# Shaping a minibinder against adenylate kinase

Our target was an adenylate kinase from Actinomycetota, an enzyme that interconverts ATP and AMP with two molecules of ADP. The site spanned several helices and loops, including a glycine-rich loop near the start of the chain, and mixed many arginines with acidic and hydrophobic residues.

Here is the target: MPLDIIVVGPPGAGKGTQARRIAADAGIPHIATGDMLRAEMAAATDLGRQIKPIYDRGDLVPDDFMVELIRRRLRLDDTASGFLLDGFPRTLEQAEALDRMLVEIGRSPAIVLEFQLSDGVAEERLLRRATEEGRVDDAADVVRHRLSLFRAETEKVIEHYRAKGILVGVHAGRSINEVFAEIQLALEQAASRSDSPEDGADRPRESREVSRAGRTEP

And the starting minibinder, 88 residues long: PTEDEQLRIYNEGLRQRLIRRAKRLRAAIAASPKLSPANRAELRARADAAIAYLEGIKPDGNLPAIFWRFDDAIDKLDELEVMKEWRE

The predicted pose of the binder on its target:
């Protein structure tokens, strides 16, 4: 089974750092959608040429373009054993579009990692970055508002994957190594469930025709 | 100022602060005696890419696009800082 991973979480949760480590350790590509967009535009593909004017204006790239870009990426051989998707989906509509595309190509996420960081820690990290340069903005209300917009979008995505039973929370407020160890355990548990048959499908019925030495399980 | 104007001002300020952070990190990478030449070259290329990305963010663009682009940039700079520390 391919190890298809999606990472979600708030700004400042360290998901990019963890995503790169996880992908390298598992031998699967880290698909950072921002990097993928820039590569497509630089290569001036048919899709890149359509995206570039939207991107250069500072507009959101439409979901159909993002999903098609991911679809093309997943056709490359290096994703055959899995991938780690970072930066998409960010809205429920994007998650639903991604699900439809993955079904069309016979794939599904093995796990969605939710990087959990309390709002106070996320706020402190954003404000600390602003003040580390020797300037203090009266921007706490603006930062809280920005976090609320992120939370509203992210919560719909999280509930979508929780309802599918593939969401695993990760406590992002720990050291990088502690978070990585937690993720490795979650991945091992997900792989074990995928490898286990749900019933006795590996009990061949031909053994019942065998005579006196018929085998049954203990 | 309206809430939208406050957000635009904050976002331009944040953009400039992130550019300054990226440039300081690039300078620290260039000056580090502990990085191998290969690691120094890779980390400098990543810093250059982050600077170019931030410089390309339109100050009067769509607010949702700006939000997500800052999220991407913050993740890249956090990652770059950790990579430098671990490779030293």
């Amino acid at each position: 089974m391919p190890l298809d991973i999606i990472v979600v979480g708030p700004p400042g949760a360290g998901k990019g750092t963890q995503a790169r480590r996880i992908a390298a350790d598992a031998g699967i590509p880290h698909i950072a959608t921002g990097d993928m967009l820039r590569a497509e535009m630089a290569a001036a593909t048919d899709l890149g040429r359509q995206i570039k004017p939207i991107y250069d204006r500072g507009d959101l790239v439409p979901d159909d373009f993002m999903v098609e870009l991911i679809r093309r990426r997943l056709r490359l051989d290096d994703t055959a054993s899995g991938f780690l998707l970072d930066g998409f989906p960010r809205t429920l509509e994007q998650a639903e579009a991604l699900d439809r595309m993955l079904v069309e190509i016979g794939r599904s996420p093995a796990i969605v990692l939710e990087f959990q960081l309390s709002d106070g820690v996320a706020e402190e990290r954003l404000l600390r970055r602003a003040t580390e340069e020797g300037r203090v903005d009266d921007a706490a209300d603006v930062v809280r508002h920005r976090l609320s917009l992120f939370r509203a979008e992210t919560e719909k995505v999280i509930e979508h994957y929780r309802a599918k039973g593939i969401l695993v929370g990760v406590h992002a407020g720990r050291s990088i190594n502690e978070v990585f160890a937690e993720i490795q355990l979650a991945l091992e548990q997900a792989a074990s469930r995928s490898d286990s048959p749900e019933d006795g499908a590996d009990r061949p019925r031909e053994s019942r025709e065998v005579s006196r030495a018929g085998r049954t399980e203990p | 100022p309206t809430e939208d104007e406050q957000l635009r001002i904050y976002n331009e300020g944040l953009r400039q602060r992130l550019i300054r952070r990226a440039k300081r990190l690039r300078a620290a990478i260039a000056a580090s005696p502990k990085l191998s030449p290969a690691n120094r070259a890779e980390l400098r290329a990543r810093a250059d890419a982050a600077i170019a990305y931030l410089e390309g963010i339109k100050p009067d663009g769509n607010l949702p696009a700006i939000f997500w682009r800052f999220d991407d940039a913050i993740d890249k700079l956090d990652e770059l800082e950790v990579m430098k520390e671990w490779r030293e």

The binder laid its third helix along the site, with further contacts from the first two. Each trial made one change to the running best, initially this starting design. All structures were modelled, and every effect on binding came from computation rather than experiment.

## Trial 1: D75R

We begin in the third helix with D75R, which came out far behind in the prediction. The binder's Asp75 had formed a salt bridge with the target's Lys15. An arginine would put two positive charges together, a plausible reason for the loss, though the variant could not be placed reliably enough to confirm it.

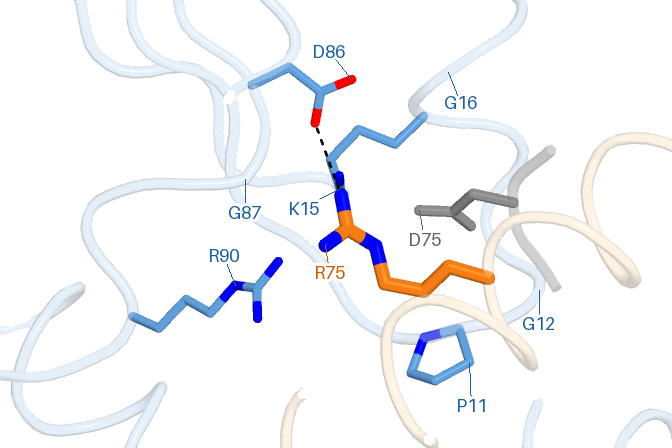
D75R, with the old side chain in gray, the new one in orange, and target residues including Lys15, Asp86 and Arg90 in blue. Throughout, dashed lines are the polar contacts of just the one model drawn; the text follows the consensus of the predictions, so the two can differ.

## Trial 2: W86S

Near the end of that helix, W86S left predicted affinity about where it was. The binder's Trp86 had rested against the target's Arg21, while serine found no lasting partner. That contact apparently contributed little, and the running best stayed the same.

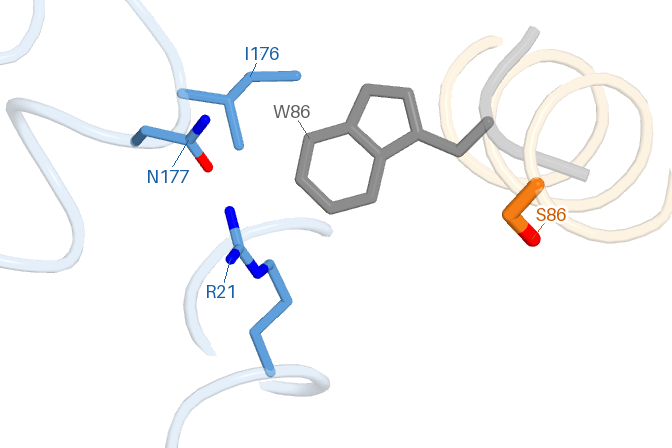
W86S beside the target's Arg21, Ile176 and Asn177.

## Trial 3: A65R

With A65R, predicted affinity fell sharply. Ala65, early in the binder's third helix, had sat against the target's Asp59 and Leu60. Even with an acid nearby, a long arginine may simply have lacked room, although the model gave no dependable arrangement to inspect.

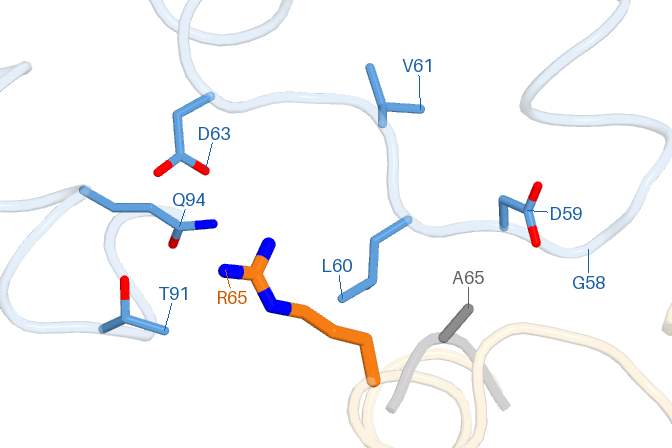
A65R laid onto the earlier design's pose, near the target's Gly58, Asp59 and Leu60.

## Trial 4: I66V

Next door, I66V finished level in the prediction and was not kept. Neither side chain held a steady contact with the target, yet the binder shifted. Among other adjustments, its Asp75 lost the salt bridge to the target's Lys15, while its Asp71 and Asp75 gained hydrogen bonds to the target backbone at Gly12 and Gly16, respectively. These exchanges may have balanced out.

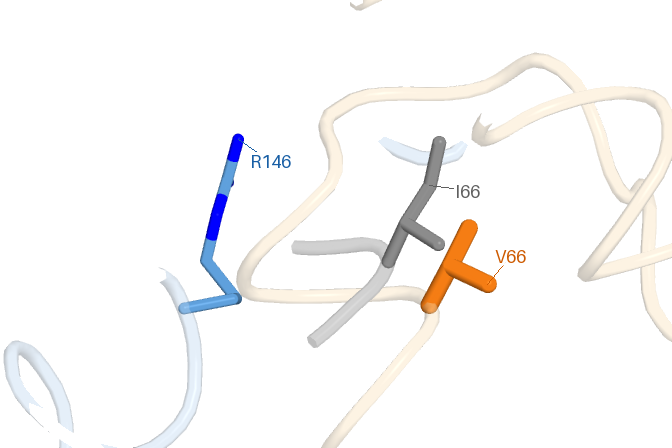
I66V shown with the target's Arg146.

## Trial 5: L7T

Over in the first helix, L7T made little difference to predicted affinity. The binder's Leu7 had touched the target's Val142, and the smaller, more polar threonine let that contact go. It seemed a dispensable one, though leucine stayed in the running best.

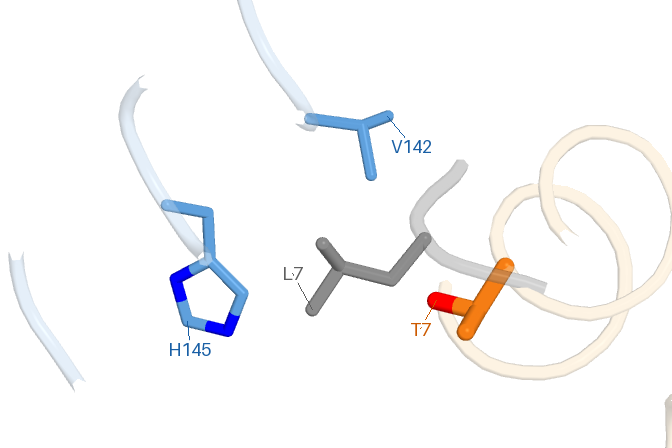
L7T near the target's Val142 and His145.

## Trial 6: R69N

R69N came out behind in the prediction. From the third helix, the binder's Arg69 had hydrogen-bonded to the target backbone at Tyr55 and Asp59 and lain against Tyr55 and Gly58. Asparagine can also donate hydrogen bonds, but was probably too short to reach. The variant's placement was too uncertain to tell.

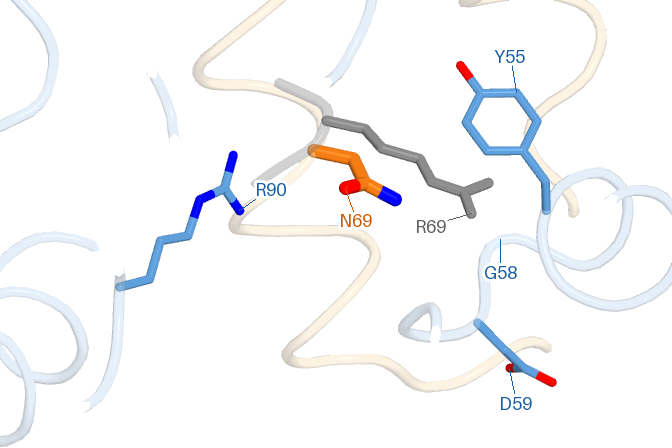
R69N with the target's Tyr55, Gly58, Asp59 and Arg90.

## Trial 7: F70L

Predicted affinity rose with F70L, which became the running best. Both phenylalanine and leucine at this third-helix position only grazed the target's Arg146. Elsewhere, the binder's Ala65 lost contact with the target's Asp59, its Phe67 with Phe150, and its Arg69 gave up the hydrogen bond to Tyr55. The contacts did not explain the gain.

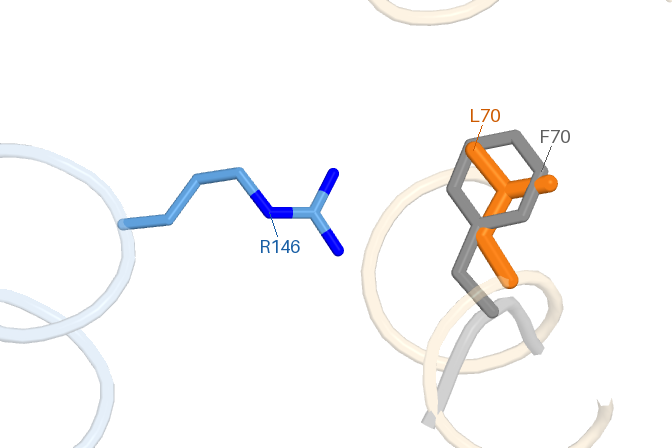
F70L beside the target's Arg146.

## Trial 8: A65L

A65L, made with Leu70 now in place, came out far behind in the prediction. Leucine still met the target's Leu60, but the binder moved. Despite some new contacts, its Arg69 lost the hydrogen bond to the target's Asp59, and its Asp72 and Asp75 lost salt bridges to Arg90 and Lys15. Since a charged and a hydrophobic replacement both fared badly here, size was the likely problem.

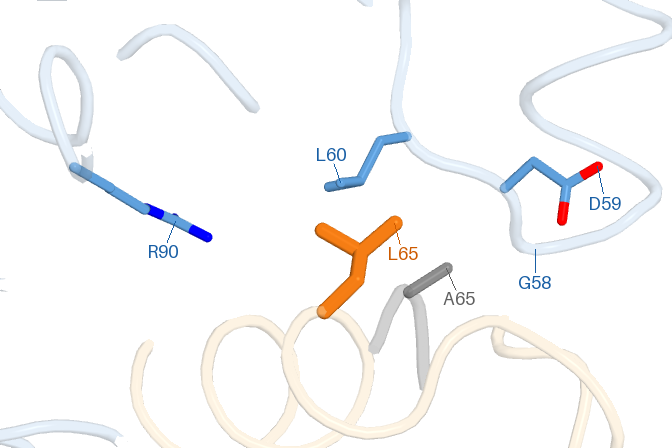
A65L among the target's Gly58, Asp59, Leu60 and Arg90.

## Trial 9: Y10D

In the first helix, Y10D came out ahead in the prediction and was carried forward with F70L. The binder's Tyr10 had touched the target's Ala130, Ala139, Val142 and Val143, whereas aspartate reached only Val142. Meanwhile, the binder's Phe67, Trp68 and Ile74 gained contacts with the target's Phe150, Glu153 and Pro11, respectively. Removing the ring may have let the third helix settle better, and a negative charge may have suited this arginine-rich site.

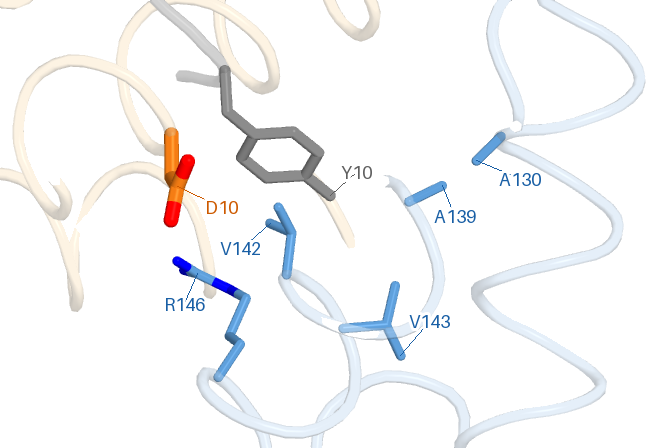
Y10D with the target's Ala130, Ala139, Val142, Val143 and Arg146.

## Trial 10: D71L

D71L brought a large fall in predicted affinity. Like aspartate, leucine lay against the target's Pro11, but the binder's Ile74 lost that same proline, its Leu14 parted from the target's Arg146, and its Asp75 from Lys15. A new hydrogen bond from the binder's Asn11 to Arg146 did not compensate. The middle of the third helix probably needed the negative charge amid so many basic target residues.

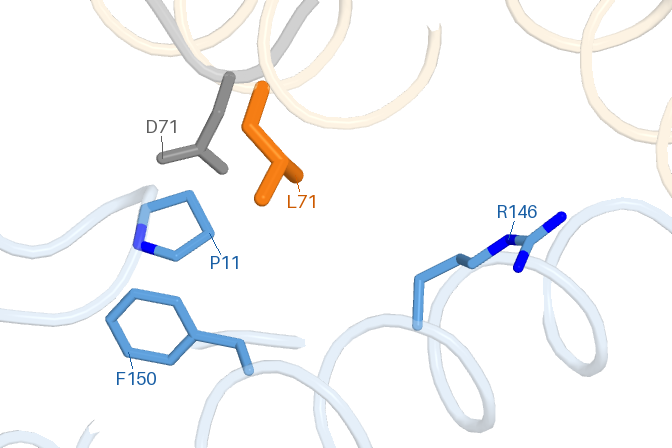
D71L near the target's Pro11, Arg146 and Phe150.

## Trial 11: E79N

Two turns along, E79N scarcely moved predicted affinity and was set aside. The binder's Glu79 had formed a salt bridge with the target's Arg20, and asparagine hydrogen-bonded to Thr17 instead. The binder's Asp75 again exchanged the target's Lys15 for the Gly16 backbone. One set of polar contacts seemed able to replace another.

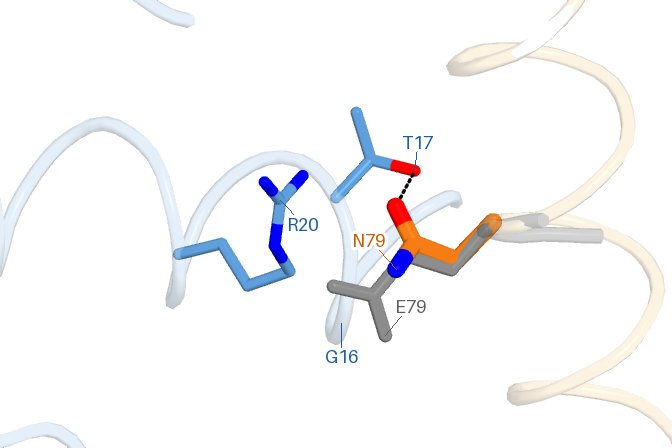
E79N beside the target's Gly16, Thr17 and Arg20.

## Trial 12: Y53L

With Y53L in the second helix, predicted affinity rose, and the change joined the running best. Leucine kept tyrosine's contact with the target's Arg38. Elsewhere, the binder's Asn11 and Leu70 engaged the target's Arg146, and its Arg17 formed a salt bridge with Asp137. In exchange, its Trp68 left Phe150 and Glu153, and its Asp72 lost the bridge to Arg90. The smaller side chain perhaps allowed a better overall fit.

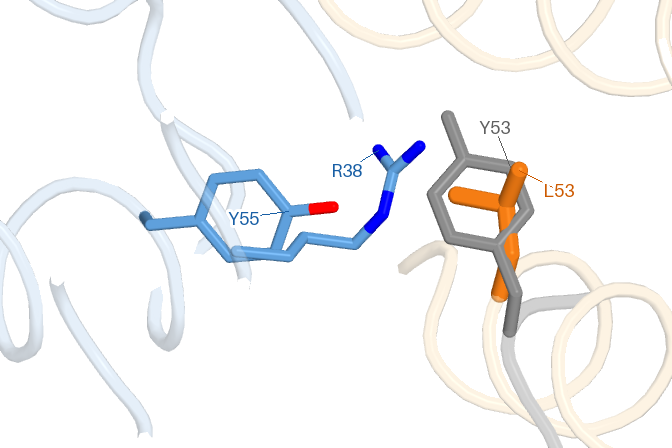
Y53L with the target's Arg38 and Tyr55.

## Trial 13: R20H

R20H roughly tied with the running best in the prediction and was not adopted. The binder's Arg20, in the first helix, had lain against the target's Arg135, like charge beside like. Histidine made no lasting contact, and the bridge from the binder's Arg17 to the target's Asp137 disappeared. Any relief from repulsion may have been offset by those losses.

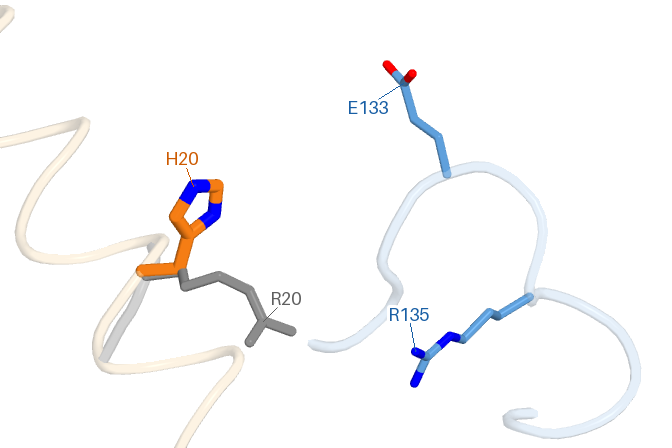
R20H near the target's Glu133 and Arg135.

## Trial 14: F67L

Predicted affinity held steady with F67L, so phenylalanine stayed. At this third-helix position, leucine preserved the binder's backbone hydrogen bond to the target's Arg146 and the contact with Leu149, but no longer packed against Arg146 or Phe150. The aromatic ring appeared to be optional.

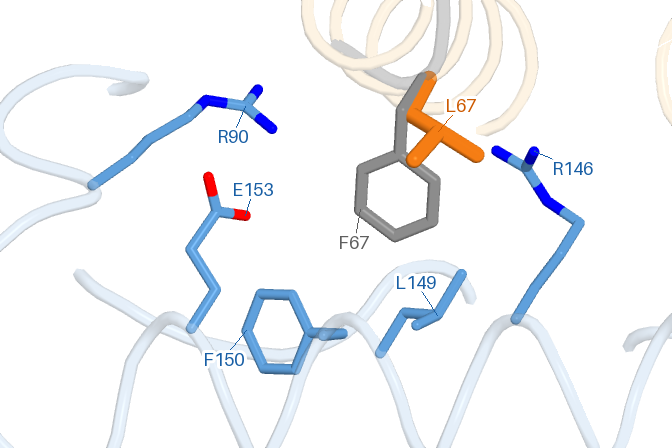
F67L among target residues including Arg146, Leu149 and Phe150.

## Trial 15: D10E

D10E came out neither ahead nor behind in the prediction, and aspartate remained. The longer glutamate still touched the target's Val142 and added a hydrogen bond to His145. However, the binder's Leu7 lost His145, and its Asn11 and Arg17 lost their polar links to the target. Either acid seemed to serve about equally well.

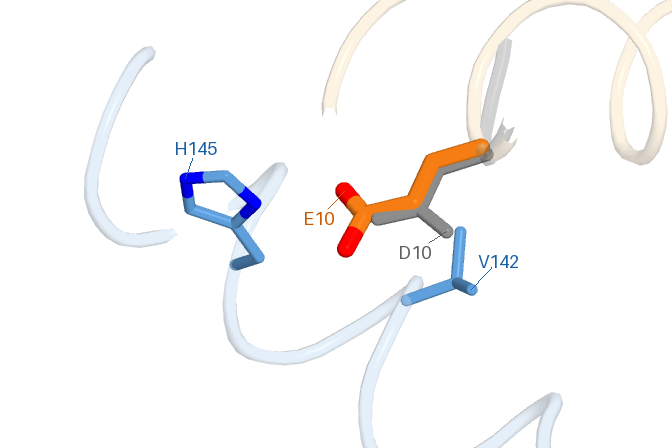
D10E beside the target's Val142 and His145.

## F70L, Y10D and Y53L together

The best design overall carried F70L, Y10D and Y53L. It came out far ahead of the start in the prediction, with a confidently modelled interface.

Here is its sequence: PTEDEQLRIDNEGLRQRLIRRAKRLRAAIAASPKLSPANRAELRARADAAIALLEGIKPDGNLPAIFWRLDDAIDKLDELEVMKEWRE

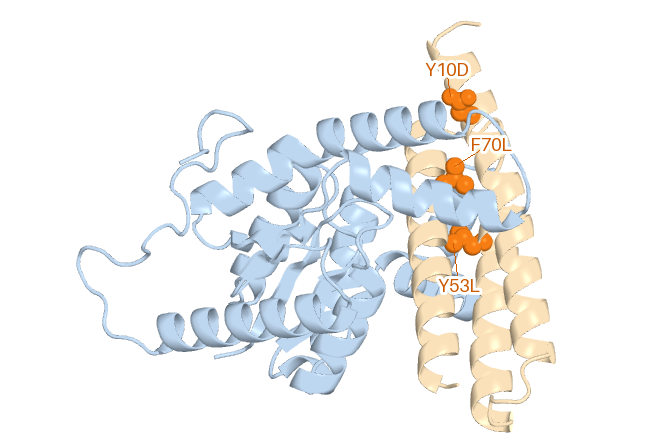
The whole final complex, with the target in pale blue, the binder in pale orange, and the side chains changed by Y10D, Y53L and F70L as orange spheres.

So what did this target want? The predictions favored a third helix presenting acids to the target's basic residues. In the final model, the binder's Asp71 paired with the target's Arg90 and Arg146, and its Asp75 with Lys15. Its Asp72, Asp78 and Glu79 met Arg38, Arg129 and Arg20, though the first two were never varied and the last tolerated asparagine.

Toward the start of that helix, the predictions favored a small residue at binder position 65 and a long hydrogen-bond donor, arginine, at 69. Position 67 accepted either phenylalanine or leucine, while Trp68 was well connected but untested. Around this core, leucine did better than the aromatic residues at 53 and 70, and an acid did better than tyrosine at 10. Positions 7, 20, 66 and 86 tolerated the replacements tried.

What the predictions argued against was bulk at binder position 65, a short side chain at 69, a hydrophobic replacement for the acid at 71, and a positive charge at 75.